The binder covers a surface of the DUF4224 domain-containing protein from Comamonas that is formed by helices and neighbouring loops, with hydrophobic side chains set among charged ones. The binder is a nanobody of 121 residues, and its three variable loops are CDR1, CDR2 and CDR3.

Target: MTGFLTKEERRELTGYRNQSPQIAWLKSKGLPFQIDEDRLIVMRSHVQQWIEGKPLVKSKGVNFSAVK

Starting nanobody: EVQLVESGGGLVQAGGSLRLSCAASGRTSSLNVMGWFRQAPGKERTFVARILLNLSITYYADSVKGRFTISRDNAKNTVYLQMNSLKPEDTAIYYCAADDRFSSGDGFDYWGQGTQVTVSS

Predicted complex (target, then binder):
């Protein structure tokens, strides 16, 4: 198994078929990536670190739709 | 929108085993990470285990490593928590949670109603 996600794994992770929205998704989640000769590279180890650090709730008990 | 329903909770003696199930329904194709959390009386909800569904990457709280195993079945809409060597301190309401890969921010978007696990000495 390589240290990088495959094209299919990037699609499954991000939910997008195309590279531009995949990059936007990665940025929005704080997942590191690199571009090598127009190829999107995502390291498998960074994905592991991302799930390890995922917050329990998006707004730490403060849901301001409670505000409405 | 997604509904998560936990099952498999109950009363078990210390040292025993229990398997929790979390069935997801609705727009389940948007789910990315699923996990198990627990909340004991008077305490905050805490992380137990997580799984990145399509890449099968898992992560466990230190307190459950080696005793609990998170997995998914081939039907892909059900996640399990196999709990072995149960201790009284594992007594809690266990919640299933999932994130939606398309929602803004990071964290868990959907939560189940919880299932009670009670471990007697």
């Amino acid at each position: 198994m390589t240290g990088f996600l495959t094209k299919e794994e990037r699609r499954e992770l991000t939910g997008y078929r195309n590279q531009s929205p995949q990059i936007a998704w990665l940025k929005s989640k704080g997942l590191p990536f690199q571009i090598d000769e127009d190829r999107l590279i995502v390291m498998r180890s960074h994905v592991q670190q991302w799930i390890e650090g995922k917050p329990l709730v998006k707004s730490k008990g403060v849901n301001f739709s409670a505000v409405k | 929108e997604v509904q998560l329903v936990e099952s498999g909770g109950g009363l078990v003696q210390a040292g025993g085993s229990l398997r929790l199930s979390c069935a997801a329904s609705g727009r389940t194709s948007s789910l990315n990470v699923m996990g198990w959390f627990r909340q004991a009386p008077g305490k905050e909800r805490t992380f137990v285990a997580r799984i990145l569904l399509n890449l099968s990457i898992t992560y466990y709280a230190d307190s459950v490593k080696g005793r609990f195993t998170i997995s998914r079945d081939n039907a892909k809409n059900t996640v399990y928590l196999q709990m072995n060597s149960l201790k009284p301190e594992d007594t809690a309401i266990y919640y299933c949670a999932a994130d939606d890969r398309f929602s803004s921010g990071d964290g868990f978007d959907y939560w189940g109603q919880g299932t009670q696990v009670t471990v007697s000495s």

All structures and binding effects described here come from prediction, and none from laboratory measurement. Residues are numbered sequentially along each chain, without an antibody numbering scheme. Every mutation is in the nanobody, and each mutant is compared with the working design, the best so far.

## Position 52

Problem: What does phenylalanine in place of Leu52 do in CDR2?

Solution: Predicted affinity falls sharply. Leu52 rests against target Leu13 and Ile51, whereas the mutant has no reliable placement. The rigid ring may be too bulky for this hydrophobic spot.

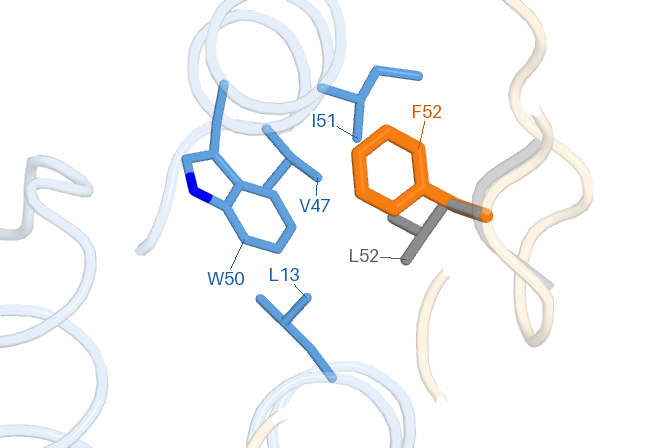
Phenylalanine (orange) in place of Leu52 (gray), overlaid on the earlier pose near target Leu13 and Ile51 (blue). Each close-up shows one of several predicted models, with close polar atoms joined by dashes; the text counts only contacts that most of the models share.

## Position 50

Problem: How does glutamine in place of Arg50 fare in CDR2?

Solution: It ranks far lower. Arg50 lies along target Ile51 and Lys54 and hydrogen-bonds to their backbone. The mutant's pose is uncertain, perhaps because the shorter, neutral glutamine cannot replace those bonds.

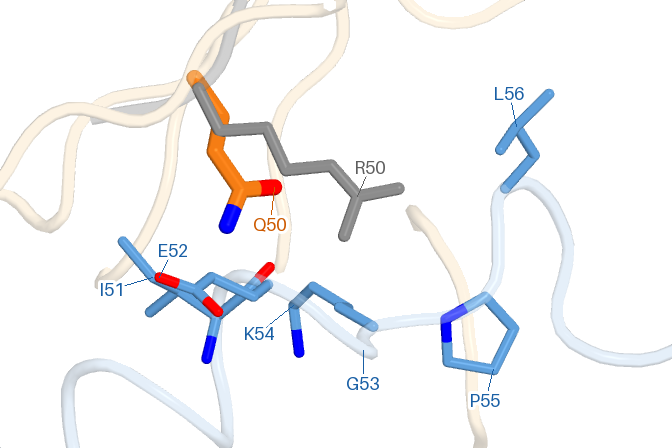
Glutamine in place of Arg50, overlaid on the earlier pose near target Ile51 and Lys54.

## Positions 32, 54 and 101

Problem: What follows from leucine in place of Asn32, alanine in place of Asn54 and lysine in place of Arg101, one in each loop?

Solution: The modelled interaction gets stronger, and this becomes the working design. Position 32 trades a hydrogen bond to the backbone of target Leu13 for packing against target Trp25 and Trp50, rings that suit leucine. Ala54 touches target Leu13 as well as Glu12. Lys101 keeps arginine's bond to the target Glu12 backbone but loses the one to Leu13. No single mutation can take the credit.

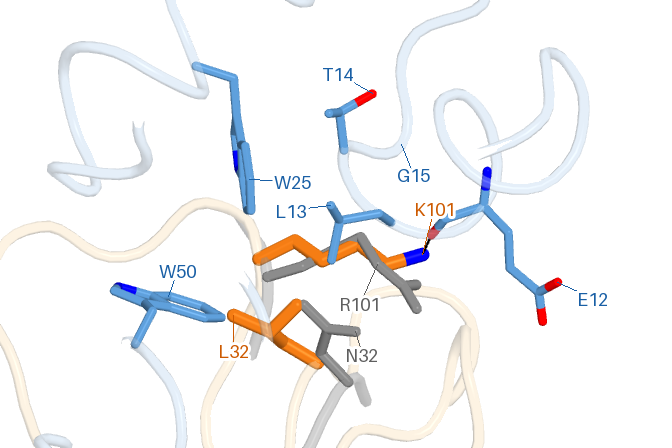
Lysine in place of Arg101 and leucine in place of Asn32, near target Glu12, Trp25 and Trp50.

## Position 57

Problem: What about leucine in place of Ile57 in CDR2?

Solution: Predicted affinity is essentially unchanged, so the working design stays. Both isomers lie against target Val47 and Gln48, which seem to accept either shape.

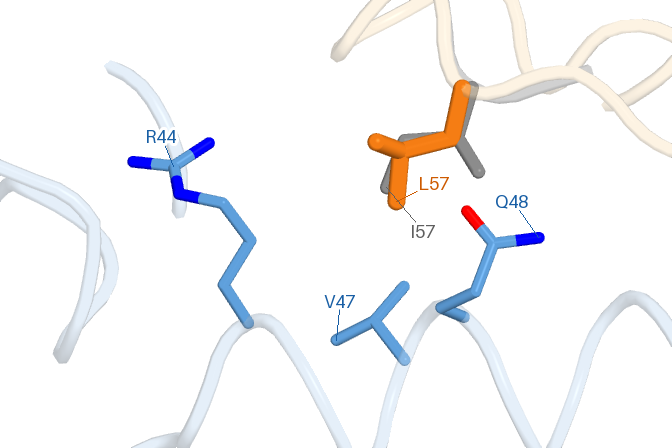
Leucine in place of Ile57, near target Val47 and Gln48.

## Positions 59, 99 and 106

Problem: What comes of arginine in place of Tyr59 in CDR2, with threonine in place of Asp99 and lysine in place of Asp106 in CDR3?

Solution: The mutant comes out far behind in the prediction, with no dependable pose. In the working design, Tyr59 touches target Glu52, Asp106 touches target Pro55, and Asp99 forms salt bridges with target Lys54 and Lys58. Removing acids and adding positive charge near these lysines is a plausible cause.

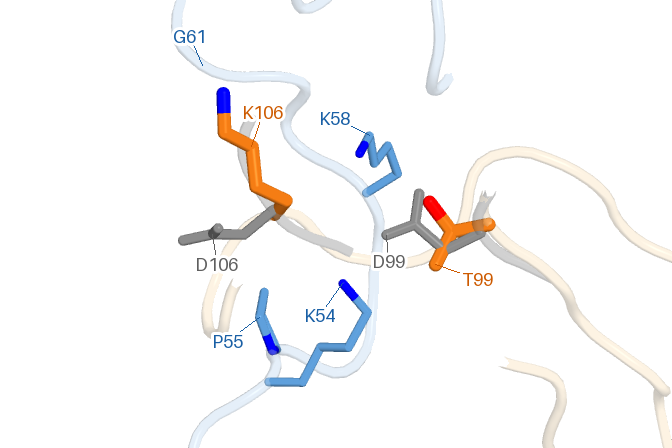
Lysine in place of Asp106 and threonine in place of Asp99, overlaid on the earlier pose near target Lys54 and Lys58.

## Position 59

Problem: What does aspartate in place of Tyr59 do alone?

Solution: The modelled interaction gets much weaker. Tyr59 leans on target Glu52, so an acid might be repelled in this setting, but the mutant's placement is too uncertain to tell.

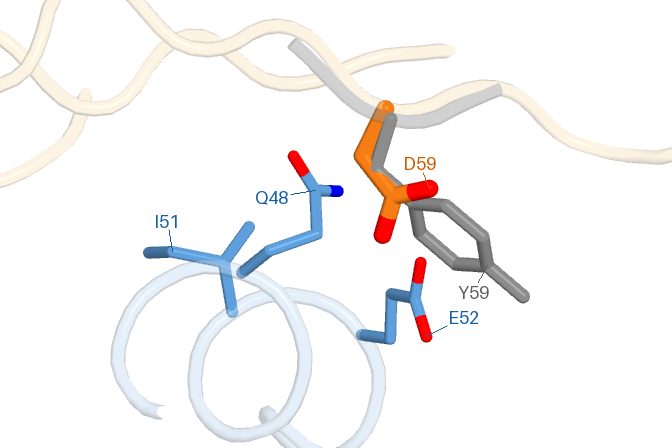
Aspartate in place of Tyr59, overlaid on the earlier pose near target Glu52.

## Position 33

Problem: How does alanine in place of Val33 fare in CDR1?

Solution: It ranks much lower. Val33 packs against target Lys54, and the mutant finds no settled pose. Alanine probably leaves a gap beside the lysine's hydrocarbon stem.

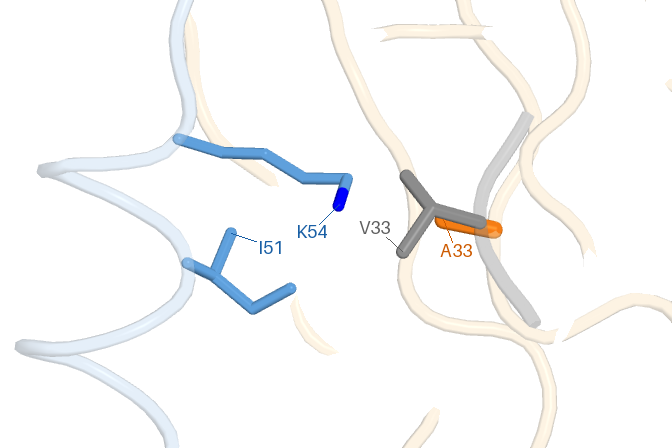
Alanine in place of Val33, overlaid on the earlier pose near target Ile51 and Lys54.

## Positions 32, 54 and 103

Problem: What happens with tyrosine in place of both Leu32 and Ala54, and glutamate in place of Ser103 in CDR3?

Solution: Predicted affinity falls steeply, and no trustworthy pose emerges. Leu32 sits against target Trp25 and Trp50, Ala54 against target Glu12 and Leu13, and Ser103 hydrogen-bonds to target Lys29 and Lys58. Every replacement is larger, so crowding is possible.

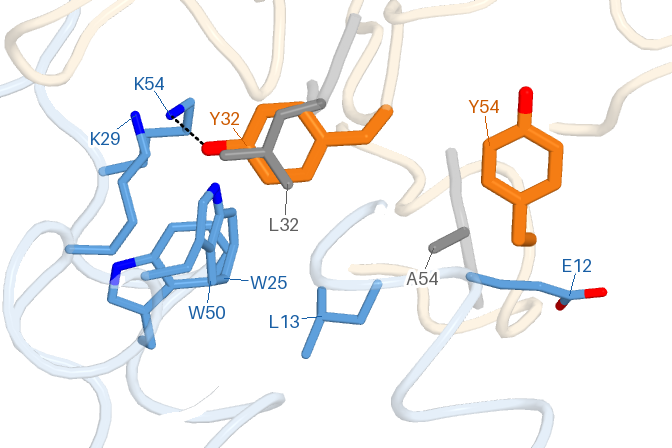
Tyrosine in place of Leu32 and of Ala54, near target Glu12, Leu13, Trp25 and Trp50.

## Positions 33, 56 and 57

Problem: What about isoleucine in place of Val33 in CDR1, with alanine in place of Ser56 and leucine in place of Ile57 in CDR2?

Solution: This mutant ranks higher and becomes the working design. The contacts hardly explain why: position 33 still meets target Lys54, position 57 still meets target Val47 and Gln48, and position 56 has no lasting partner. Leu57 was neutral alone, which suggests that the gain involves one or both of the other mutations.

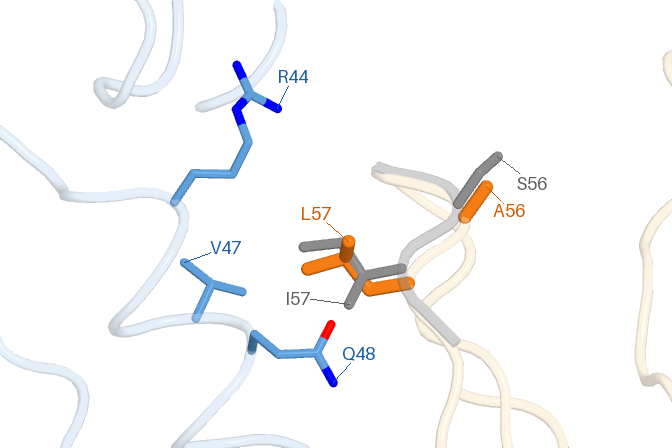
Leucine in place of Ile57 and alanine in place of Ser56, with target Val47 and Gln48.

## Position 101

Problem: What does leucine in place of Lys101 do in CDR3?

Solution: The modelled interaction becomes far weaker, with no reliable pose. The lysine side chain hydrogen-bonds to the backbone of target Glu12, as arginine did. Leucine has no donor at its tip, which likely costs the loop an anchor.

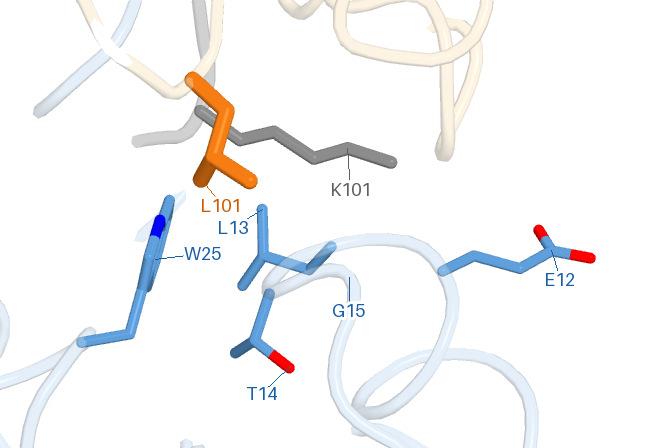
Leucine in place of Lys101, near target Glu12 and Trp25.

## Positions 50, 54 and 103

Problem: What follows from phenylalanine in place of Arg50, methionine in place of Ala54 and aspartate in place of Ser103?

Solution: The mutant ranks far lower and cannot be placed with confidence. Phenylalanine cannot make Arg50's bonds to the backbone of target Ile51, Glu52 and Lys54. That fits the glutamine result, though changes beside target Leu13 (position 54) and Lys29 (position 103) may contribute.

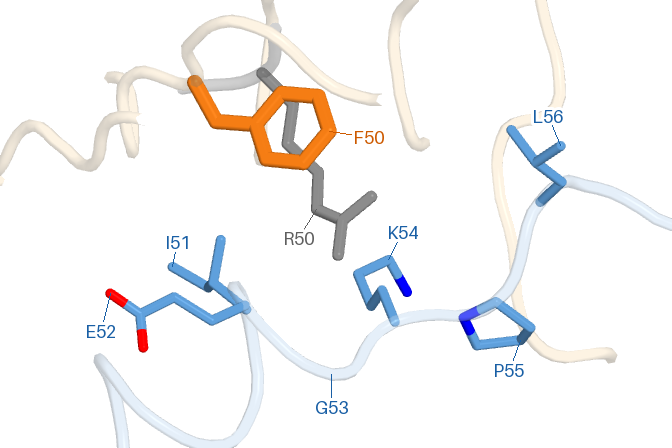
Phenylalanine in place of Arg50, near target Ile51, Glu52 and Lys54.

## Positions 58, 101 and 102

Problem: How does tyrosine in place of Thr58 in CDR2 fare, with valine in place of Lys101 and threonine in place of Phe102 in CDR3?

Solution: Predicted affinity falls a long way. Tyr58 keeps the main-chain hydrogen bond to target Gln48. Val101, however, loses the bond to the target Glu12 backbone, and Thr102 gives up the ring's packing against target Tyr16. Both losses may matter.

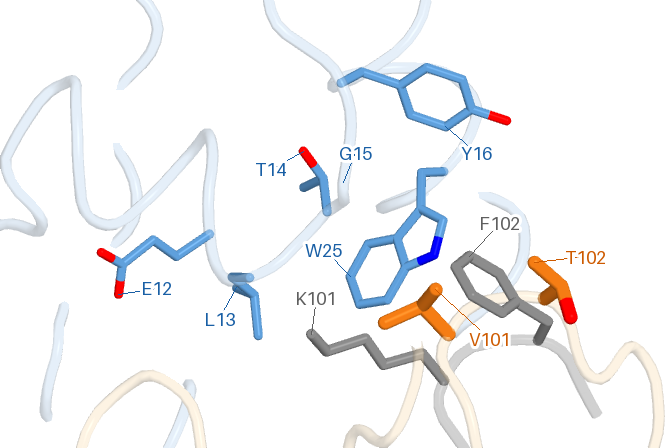
Valine in place of Lys101 and threonine in place of Phe102, near target Glu12 and Tyr16.

## Position 59

Problem: What does aspartate in place of Tyr59 do now that the nanobody carries Ile33, Ala56 and Leu57?

Solution: It comes out ahead in the prediction and becomes the working design. Asp59 still touches target Glu52 and adds a salt bridge with target Lys68, which may also offset that lysine's new closeness to the nanobody's Arg50. The same mutation ranked far lower earlier, so its effect apparently depends on the surrounding sequence.

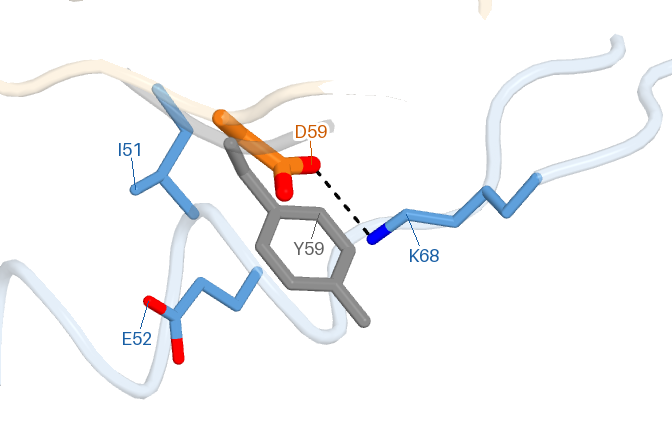
Aspartate in place of Tyr59, near target Glu52 and Lys68.

## Positions 32, 33 and 59

Problem: What happens on returning to asparagine in place of Leu32, valine in place of Ile33 and tyrosine in place of Asp59?

Solution: The modelled interaction gets much weaker. The salt bridge to target Lys68 disappears, position 32 leaves target Trp25, and position 33 no longer reaches target Ile51. New contacts elsewhere, including a salt bridge from nanobody Lys76 to target Glu12, apparently do not compensate.

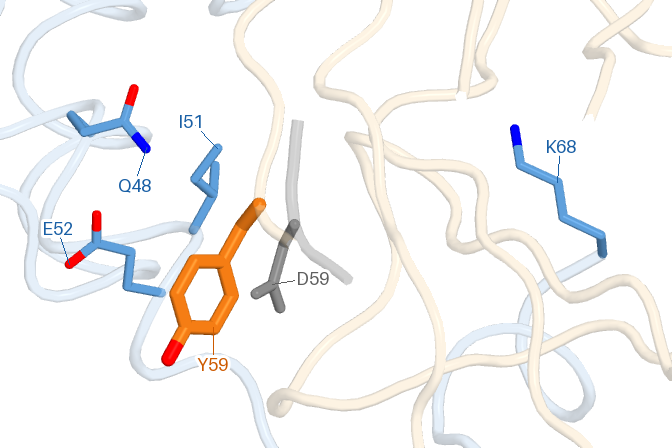
Tyrosine in place of Asp59, near target Glu52 and Lys68.

## Positions 52, 55 and 58

Problem: What comes of histidine in place of both Leu52 and Thr58, and asparagine in place of Leu55, all in CDR2?

Solution: The mutant ranks much lower, and its pose is unresolved. Leu52 covers target Leu13, Leu55 covers target Leu5, Glu9 and Val47, and Thr58's main chain bonds to target Gln48. Polar replacements for the leucines probably suit this largely oily patch poorly.

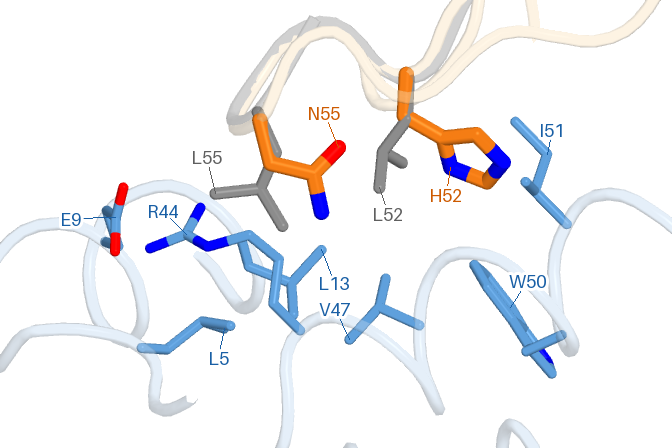
Histidine in place of Leu52 and asparagine in place of Leu55, overlaid on the earlier pose near target Leu5, Leu13 and Val47.

## Positions 32, 57 and 101

Problem: What about restoring asparagine in place of Leu32, isoleucine in place of Leu57 and arginine in place of Lys101?

Solution: Predicted affinity falls. Arg101 adds a bond to the target Leu13 backbone and packing against target Thr14, Gly15 and Trp25, while Ile57 keeps leucine's partners. Yet Asn32 only grazes target Trp25, and nanobody Asp99 loses its salt bridge to target Lys54. These losses may outweigh arginine's added contacts.

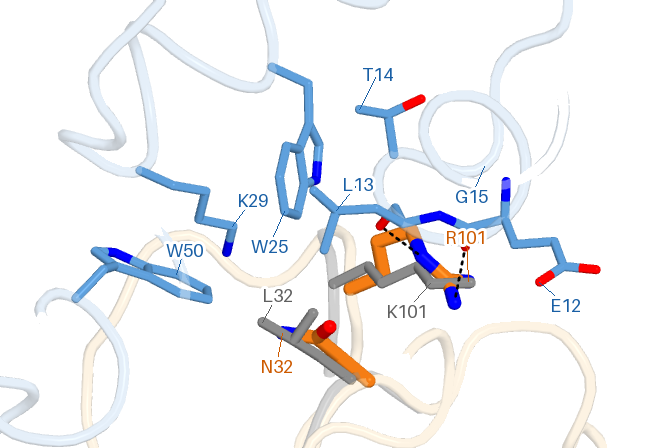
Arginine in place of Lys101 and asparagine in place of Leu32, near target Glu12, Leu13 and Trp25.

## Positions 51, 58 and 108

Problem: How does the nanobody fare with aspartate in place of Ile51 and isoleucine in place of Thr58 in CDR2, and aspartate in place of Phe108 in CDR3?

Solution: It comes out far behind in the prediction. The pose changes, and position 58 loses its main-chain bond to target Gln48. The nanobody's Ile51 and Phe108 only brush the target, so acids there may instead disturb the nanobody's own packing.

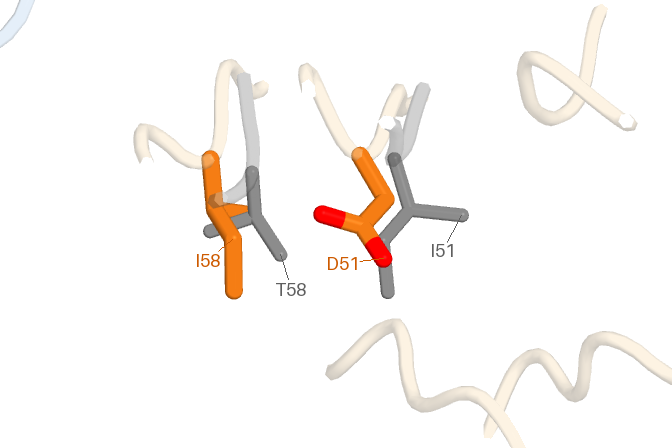
Isoleucine in place of Thr58 and aspartate in place of Ile51, with the old binder overlaid on the new pose and no target residue near enough to draw.

## Positions 55, 57 and 106

Problem: What follows from asparagine in place of Leu55, glycine in place of Leu57 and serine in place of Asp106?

Solution: The mutant ranks far lower, without a credible pose. Both leucines cover target Val47, and Asp106 forms a salt bridge with target Lys54. Lost hydrophobic cover, lost charge or both could be responsible.

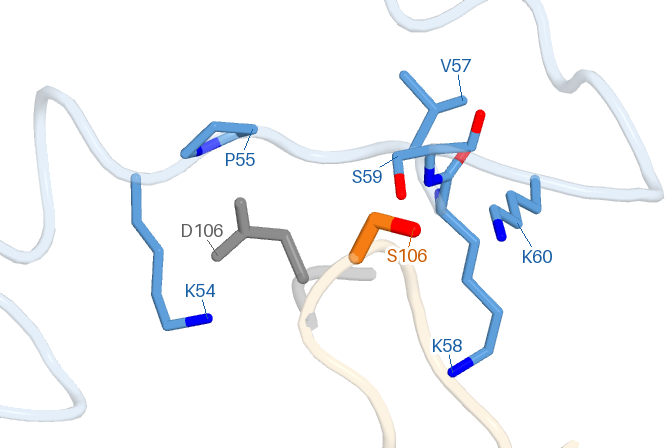
Serine in place of Asp106, overlaid on the earlier pose near target Lys54 and Pro55.

## What the predictions favor

The best design is the working design that gained Asp59, and it also carries Leu32, Ile33, Ala54, Ala56, Leu57 and Lys101. It ranks far higher than the start, and its interface is predicted with confidence.

Final nanobody: EVQLVESGGGLVQAGGSLRLSCAASGRTSSLLIMGWFRQAPGKERTFVARILLALALTDYADSVKGRFTISRDNAKNTVYLQMNSLKPEDTAIYYCAADDKFSSGDGFDYWGQGTQVTVSS

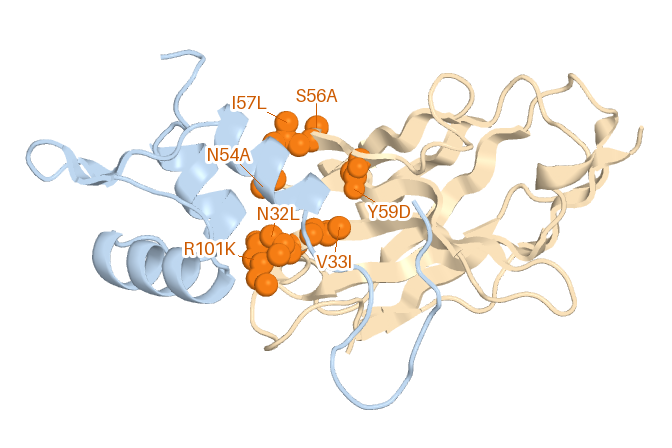
The final complex, with the target pale blue, the nanobody pale orange and the side chains that differ from the start as orange spheres.

The predictions favor aliphatic side chains over the target's hydrophobic patches: nanobody Leu52 and a small Ala54 on Leu13, Leu55 and leucine or isoleucine at 57 on Val47, Leu32 on Trp25, and Ile33 on Ile51 and Lys54. They also favor long hydrogen-bond donors aimed at the target's backbone, namely Arg50 and a basic residue at 101. Acids at nanobody positions 99, 106 and 109 meet target Lys54 and Lys58, and Asp59 pairs with target Lys68, though it helps only once Ile33, Ala56 and Leu57 are present.

Single mutations argue against phenylalanine at 52, glutamine at 50, alanine at 33 and leucine at 101. Combined mutations suggest, less firmly, avoiding polar replacements for the CDR2 leucines, bulky residues at 32 and 54, and the loss of Phe102 or the CDR3 acids.